Design review of a nanobody against a DUF4160 domain-containing protein

The target was a DUF4160 domain-containing protein.

Target sequence: MPQILRIGPYTIYFWSNENNPLEPIHVHIAEGTPSENATKIWITSTGKTLLSNNSSHIPDRILRKIMRIIESNSAAIIEKWINQFGEIRYFC

Starting nanobody, numbered sequentially rather than by an antibody scheme: EVQLLESGGGEVQPGGSLRLSCAASGFTFSIYVMSWYRQAPGKQREWVSTILSNGHTKYAESVKGRFTISRDNAKNTLYLQMSSLRAEDTAVYYCAKLKFFPPNDYGEDTVDYWGQGTLVTVKP

Predicted starting complex, target first:
Amino acid sequence: MPQILRIGPYTIYFWSNENNPLEPIHVHIAEGTPSENATKIWITSTGKTLLSNNSSHIPDRILRKIMRIIESNSAAIIEKWINQFGEIRYFC
Amino acid sequence: EVQLLESGGGEVQPGGSLRLSCAASGFTFSIYVMSWYRQAPGKQREWVSTILSNGHTKYAESVKGRFTISRDNAKNTLYLQMSSLRAEDTAVYYCAKLKFFPPNDYGEDTVDYWGQGTLVTVKP
């Protein structure tokens, strides 16, 4: 599991085994230990973000800030995704 | 406390138009996916339209080309512009904040919070 970013107590990551079938590019946000029910964010083809769910119950104001930081780092995240899976597609 | 307050319902002739509004509070509106649902008398509540936080839109087949969903993130307001209204559009219309996106279907179990509803009546 590559950890992509840390923002205070929050870890932004994706699972390295998401390739049957490969989902559109996304990241999870967890406080502490990664879990299958962590908050999920889609990364768009324009390097923006869409909230899939907030299952980690991150306060909205903090979540909005994290999403902006993810957008600022989207090129690096996309590069790590392609290095891991060899392909990419976008939810939108 | 999440609140969704619909307005703009009323009576209209067939072929007429209405614009529904939904004032949202208690959450950061701009990052969430929002939807309209409707419930005709004696029927189950059905999905009408969804708008993503980036403005991308989706519509039920029955309303495509006639209804336009939009949002104003600065005013925390969701809209539904309805045109070419038909008798079968008569329903209570509900503003909805979704739990997650995309849902498997747009059933009621995908909705986190509902508004109180606003009645639209298209006269026969």

All structures and effects on binding were predicted from computer models, not measured.

The first mutant was Phe27Lys/Tyr32Lys/Phe101Ile. In the starting design, which served as the reference, CDR1's Phe27 grazed target Asp60, while Tyr32 lay against target Leu51 and Asp60 and hydrogen-bonded to the latter. CDR3's Phe101 rested on target Phe91, its backbone bonded to target Trp42 and Ser52. Predicted binding strength shrank sharply. No reliable pose emerged, and removing three aromatic rings at once may have cost both packing and loop shape.

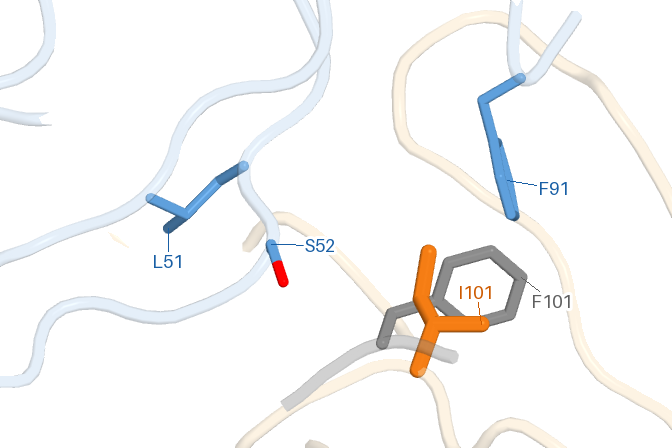
Phe101Ile laid onto the reference pose, with the old side chain gray, the new one orange and target Leu51, Ser52 and Phe91 blue. These views use one predicted model apiece and draw its polar contacts as dashes; the text goes by what most predictions agree on, which may be fewer bonds.

Phe100Tyr/Pro103Leu changed two CDR3 residues: Phe100 only brushed target Ser52 and Asn53, and Pro103 had no lasting contact. Set against the reference, the prediction came out worse. The mutant could not be placed with confidence. The sparse original contacts did not explain the loss, though the proline may have helped shape the loop.

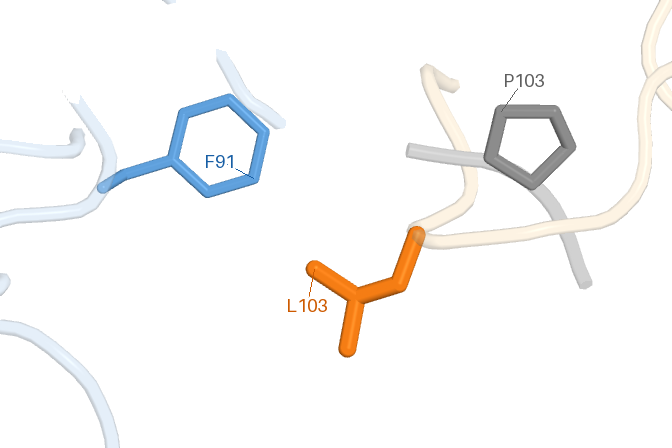
Pro103Leu on the reference pose, beside target Phe91.

Tyr32Arg/Phe101Leu replaced the ring lying on target Leu51 and Asp60 and the ring lying on target Phe91. In the prediction, this mutant looked like a step backward. Its pose was uncertain. Arginine could in principle pair with an aspartate, but that opportunity apparently did not make up for losing the two rings.

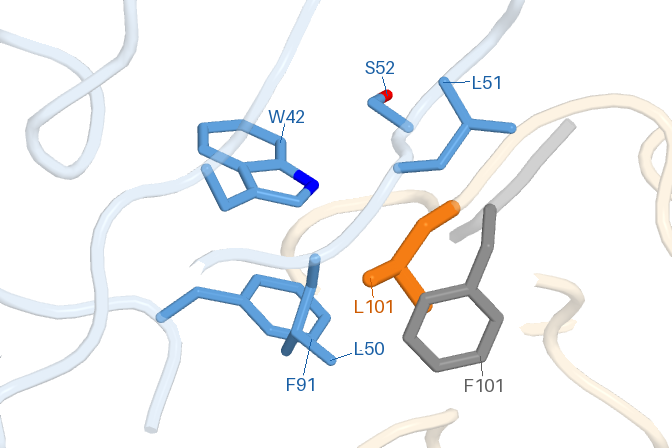
Phe101Leu among target Trp42, Leu50, Leu51, Ser52 and Phe91.

Thr28Leu/Val33Thr altered CDR1, where Thr28 sat against target Asp60 and bonded to it through the backbone, and Val33 grazed target Leu51. The mutant was predicted to bind far more avidly than the reference. Leu28 kept both Asp60 contacts and also reached target Arg64, while Thr33 made no steady contact. Binder Ile31 gained packing on target Leu51, and binder Leu52 lost its contact with target Leu50. The longer leucine plausibly helped by covering the aliphatic stem of the helical Arg64, although neither swap was tested alone. Both were carried forward in the new reference.

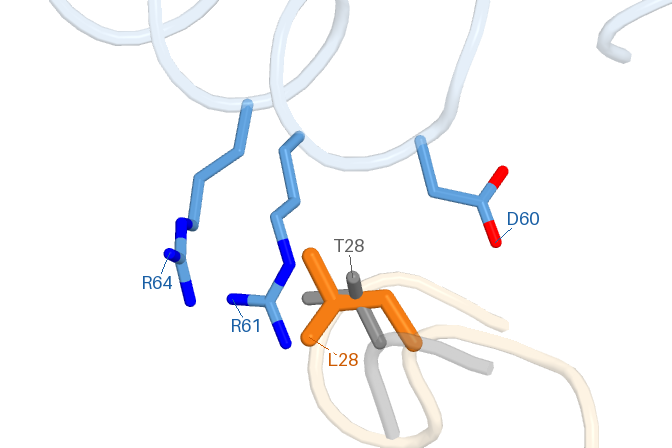
Thr28Leu beside target Asp60, Arg61 and Arg64.

Tyr32Glu/Phe101Pro/Pro102Leu exchanged the tyrosine bonded to target Asp60, the phenylalanine whose backbone bonded to target Trp42 and Ser52, and a proline resting on target Trp42 and Phe91. Versus the reference, it was predicted to be much the weaker binder. No dependable pose was found. Glutamate may have been repelled by Asp60, and proline at 101, lacking an amide hydrogen, may have disrupted the backbone pairing.

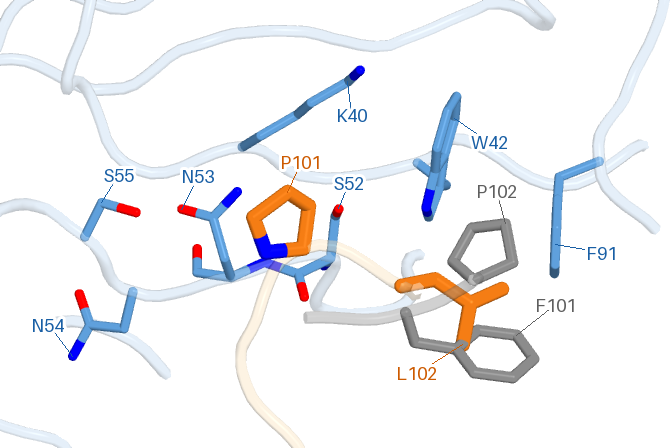
Phe101Pro/Pro102Leu on the reference pose, near target Trp42, Ser52 and Phe91.

Phe27Asn/Phe101Leu swapped one ring at the fringe of target Asp60 and another against target Phe91. Computed binding strength fell steeply, and the model settled on no clear arrangement. Position 27 often supports the fold of CDR1, so a small polar residue there could have been costly, but the effect could not be separated from that of Leu101.

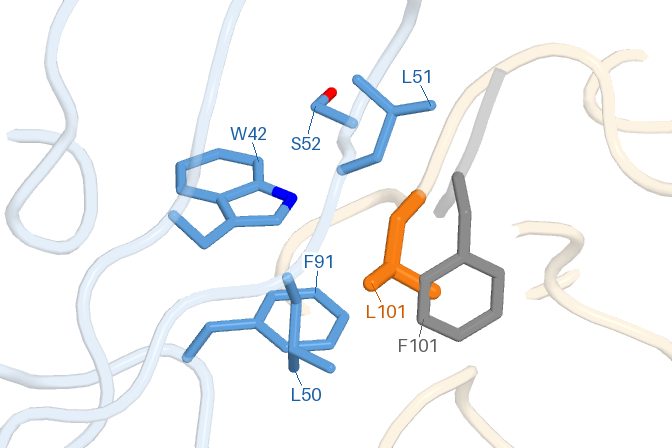
Phe101Leu with target Trp42, Leu51, Ser52 and Phe91.

Tyr32Gln/Asn54Arg/Phe101Asn involved all three binder loops. Tyr32 had touched target Leu51 and Asp60, CDR2's Asn54 target Leu50, and Phe101 target Trp42, Ser52 and Phe91. The predicted result was far worse than the reference, with no trustworthy pose. Glutamine may have packed less well than tyrosine, and a long, charged arginine may have suited the nonpolar Leu50 poorly.

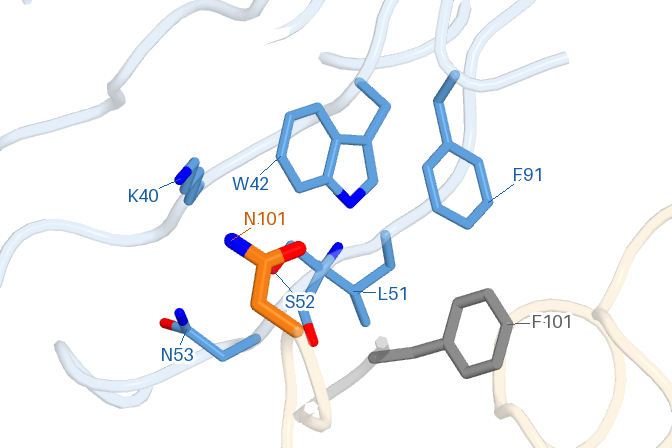
Phe101Asn on the reference pose, among target Trp42, Leu51, Ser52 and Phe91.

Phe101Asn/Pro102Lys/Asn104Gly was confined to CDR3. Phe101 and Pro102 had both contacted target Trp42 and Phe91, with Phe101 also bonded to target Ser52, while Asn104 had no steady partner. This mutant looked like an improvement in predicted binding. Asn101 retained the backbone bonds, packed against target Ser52 and Phe91, and added a side-chain hydrogen bond to the backbone of target Leu51. Lys102 only skimmed the two target rings, on which binder Pro103 rested in this model, and Gly104 made no lasting contact. Binder Leu52 gained packing on target Leu50 and Phe91, as did binder Phe100 on target Asn53, while binder Ile31 lost target Leu51.

A small amide able to bond to an exposed strand, perhaps helped by glycine's flexibility, may have seated the loop better. Phe101Asn had also appeared in the preceding mutant, however, so any benefit depended on the accompanying swaps. All three were carried forward in the new reference.

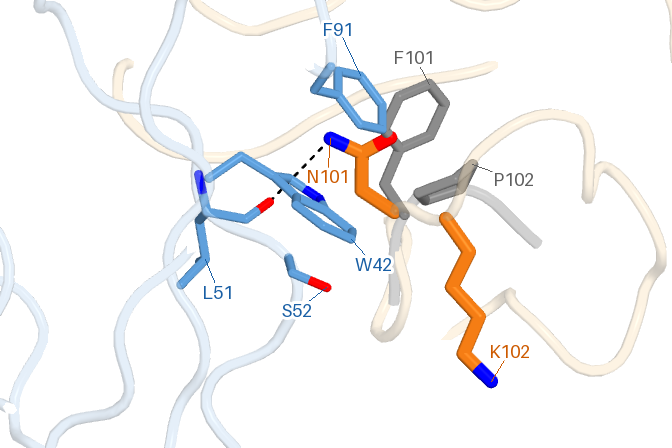
Phe101Asn/Pro102Lys with target Trp42, Leu51, Ser52 and Phe91.

Tyr32Val/Asn54Ser shortened two binder side chains, the first touching target Leu51 and Asp60 and the second target Leu50. The mutant was expected to bind far less avidly than the reference, and its placement was unresolved. Valine could not supply tyrosine's hydrogen bond, and both smaller residues probably left gaps against the target leucines.

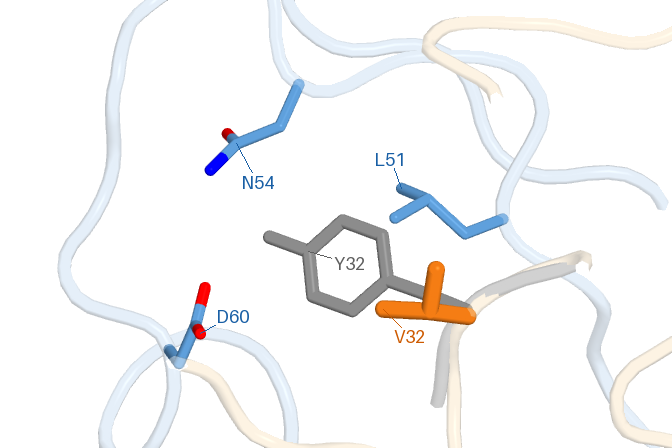
Tyr32Val on the reference pose, near target Leu51, Asn54 and Asp60.

Phe27Ile/Ile31Phe/Tyr32Phe reworked CDR1. Phe27 had brushed target Asp60, Ile31 had nestled against Asp60, Leu63 and Arg64 of the target helix, and Tyr32 had bridged target Leu51 and Asp60. Versus the reference, this was a far weaker binder in the model, which gave no convincing pose. Keeping a ring at 32 was not enough here. The missing hydroxyl, crowding at 31 and altered loop support at 27 were all possible causes.

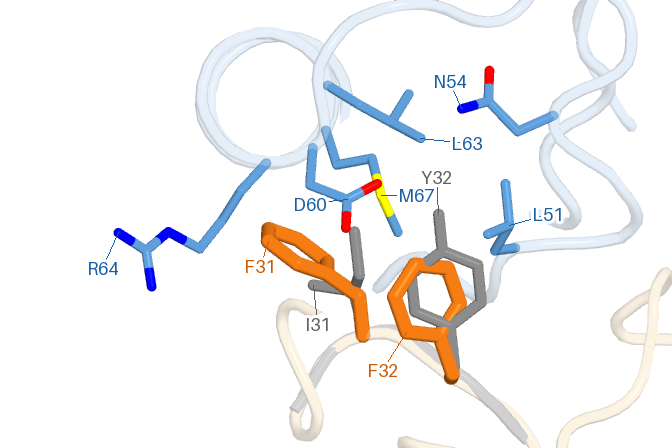
Ile31Phe/Tyr32Phe on the reference pose, with target Leu51, Asp60, Leu63, Arg64 and Met67.

Tyr32Ala/Phe100Met replaced the tyrosine on target Leu51 and Asp60 and the phenylalanine on target Asn53. Modelled binding strength dropped greatly, and no new contacts could be assigned. Alanine likely gave up most of the tyrosine's packing along with its hydrogen bond, while methionine's share of the loss remained unknown.

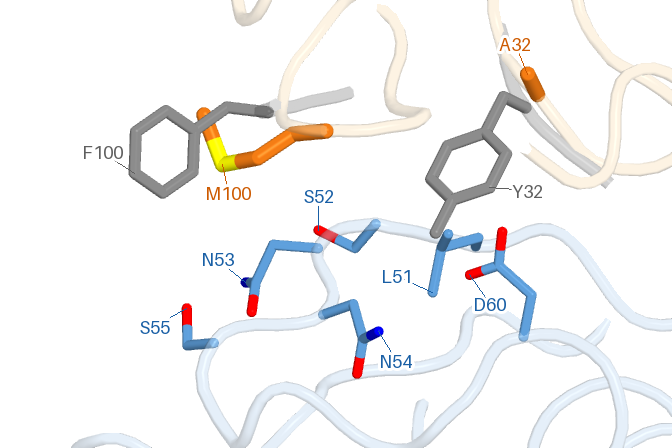
Tyr32Ala/Phe100Met on the reference pose, near target Leu51, Ser52, Asn53 and Asp60.

Leu28Arg/Pro103Leu changed the leucine against target Asp60 and Arg64 and the proline against target Trp42 and Phe91. Compared with the reference, the computed outcome was far worse, and the pose was indeterminate. Arg28 would have brought positive charge close to Arg64. Pro103Leu had now featured in two losing mutants, consistent with a role for proline's rigidity, though it was not isolated in either.

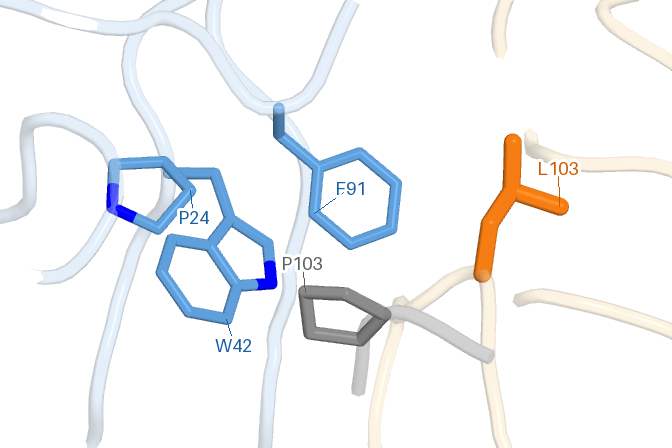
Pro103Leu on the reference pose, beside target Pro24, Trp42 and Phe91.

Tyr32Glu/Lys99Leu swapped the tyrosine bonded to target Asp60 and a CDR3 lysine that lightly touched target Ser52, Asn53 and Asn54. The prediction made this mutant look like a long step backward. No firm pose resulted. Together the swaps made the binder more negative and set a carboxylate near Asp60, plausibly turning a hydrogen bond into a repulsion.

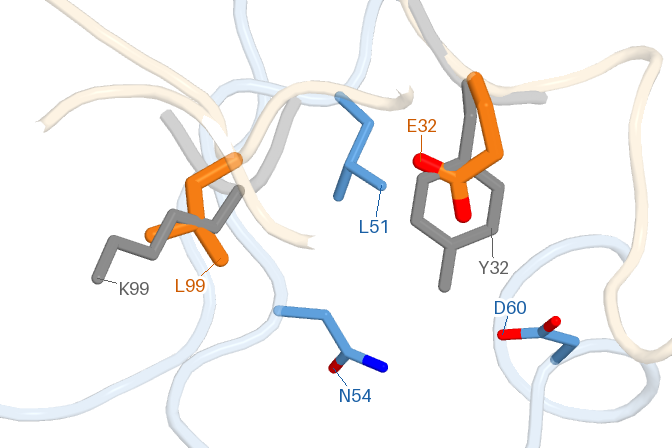
Tyr32Glu/Lys99Leu on the reference pose, with target Leu51, Asn54 and Asp60.

Leu28Thr/Asn101Phe/Lys102Tyr restored two starting residues and put a ring at 102. Leu28 had covered target Asp60 and Arg64, Asn101 had bonded to target Trp42, Leu51 and Ser52, and Lys102 had grazed target Trp42 and Phe91. The mutant was predicted to bind much less avidly than the reference and could not be positioned reliably. The reversions presumably surrendered Leu28's reach to Arg64 and the side-chain bond to Leu51, and the tyrosine may have added crowding.

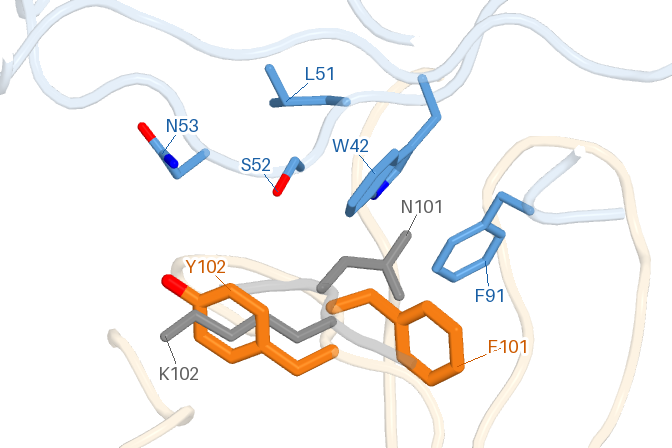
Asn101Phe/Lys102Tyr on the reference pose, among target Trp42, Leu51, Ser52 and Phe91.

His56Leu/Asn101Gln/Pro103Tyr altered the CDR2 histidine against target Cys92, the asparagine bonded to target Leu51 and Ser52, and the proline on target Trp42 and Phe91. Versus the reference, it was computed to be by far the weaker binder. Its contacts were too uncertain to read. Glutamine's extra methylene may have misplaced the amide, although either other swap could have done the damage.

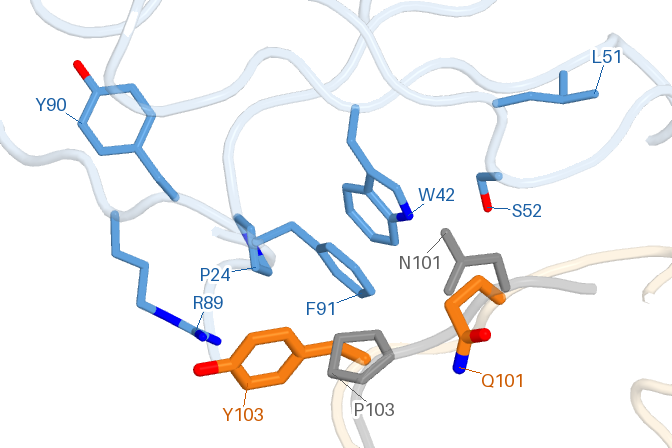
Asn101Gln/Pro103Tyr with target Pro24, Trp42, Leu51, Ser52 and Phe91.

Tyr32Arg/Leu52Ile replaced the tyrosine on target Leu51 and Asp60 and the CDR2 leucine on target Leu50 and Phe91. Predicted binding strength shrank markedly, leaving no credible pose. As before, flexible arginine seemed a poor substitute for the flat ring, and isoleucine's branching near the backbone may have disturbed the fit at 52.

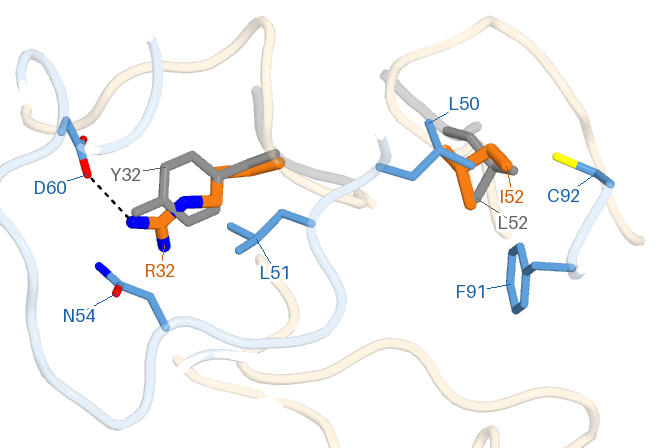
Tyr32Arg/Leu52Ile with target Leu50, Leu51, Asp60 and Phe91.

The best design overall was Thr28Leu/Val33Thr/Phe101Asn/Pro102Lys/Asn104Gly. It had a confidently modelled interface and was predicted to bind far better than the start.

Final sequence: EVQLLESGGGEVQPGGSLRLSCAASGFLFSIYTMSWYRQAPGKQREWVSTILSNGHTKYAESVKGRFTISRDNAKNTLYLQMSSLRAEDTAVYYCAKLKFNKPGDYGEDTVDYWGQGTLVTVKP

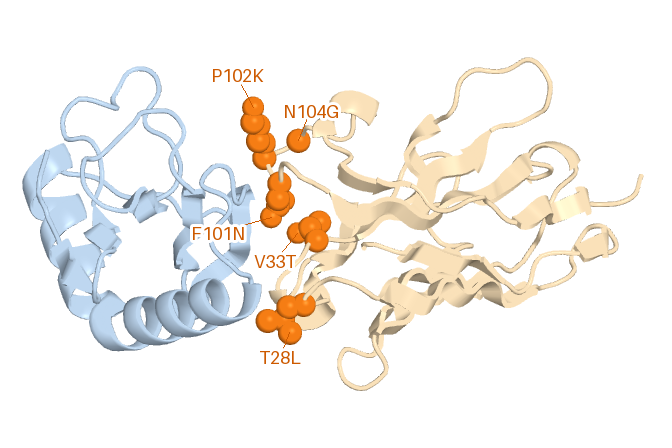
The whole final complex, with the target pale blue, the binder pale orange and the side chains that differ from the start as orange spheres.

The predictions favored a binder that held the target helix with CDR1 and the target's Leu50 to Asn53 strand with CDR2 and CDR3. On the helix, that meant aliphatic side chains at binder positions 28 and 31, leucine and isoleucine, together covering target Asp60, Leu63 and Arg64. It also meant tyrosine at 32, packed against target Leu51 and hydrogen-bonded to Asp60. Along the strand, the favored CDR3 had a short amide, Asn101, pairing its backbone with target Ser52 and bonding its side chain to the backbone of target Leu51. Beside it, the ring of Phe100 lay on target Asn53, and the rigid Pro103 on target Trp42 and Phe91. In CDR2, nonpolar Leu52 spanned target Leu50 and Phe91, while Asn54 and His56 packed against target Leu50 and Cys92, respectively.

The predictions disfavored every mutant that replaced binder Tyr32, whether with a charged, polar, aliphatic or aromatic residue, and every one that replaced Phe27 or Pro103. They also went against mutants carrying arginine at 28, or leucine, isoleucine, proline or glutamine at 101. Because the swaps always came in groups, these preferences were firmer for the combinations than for any single residue.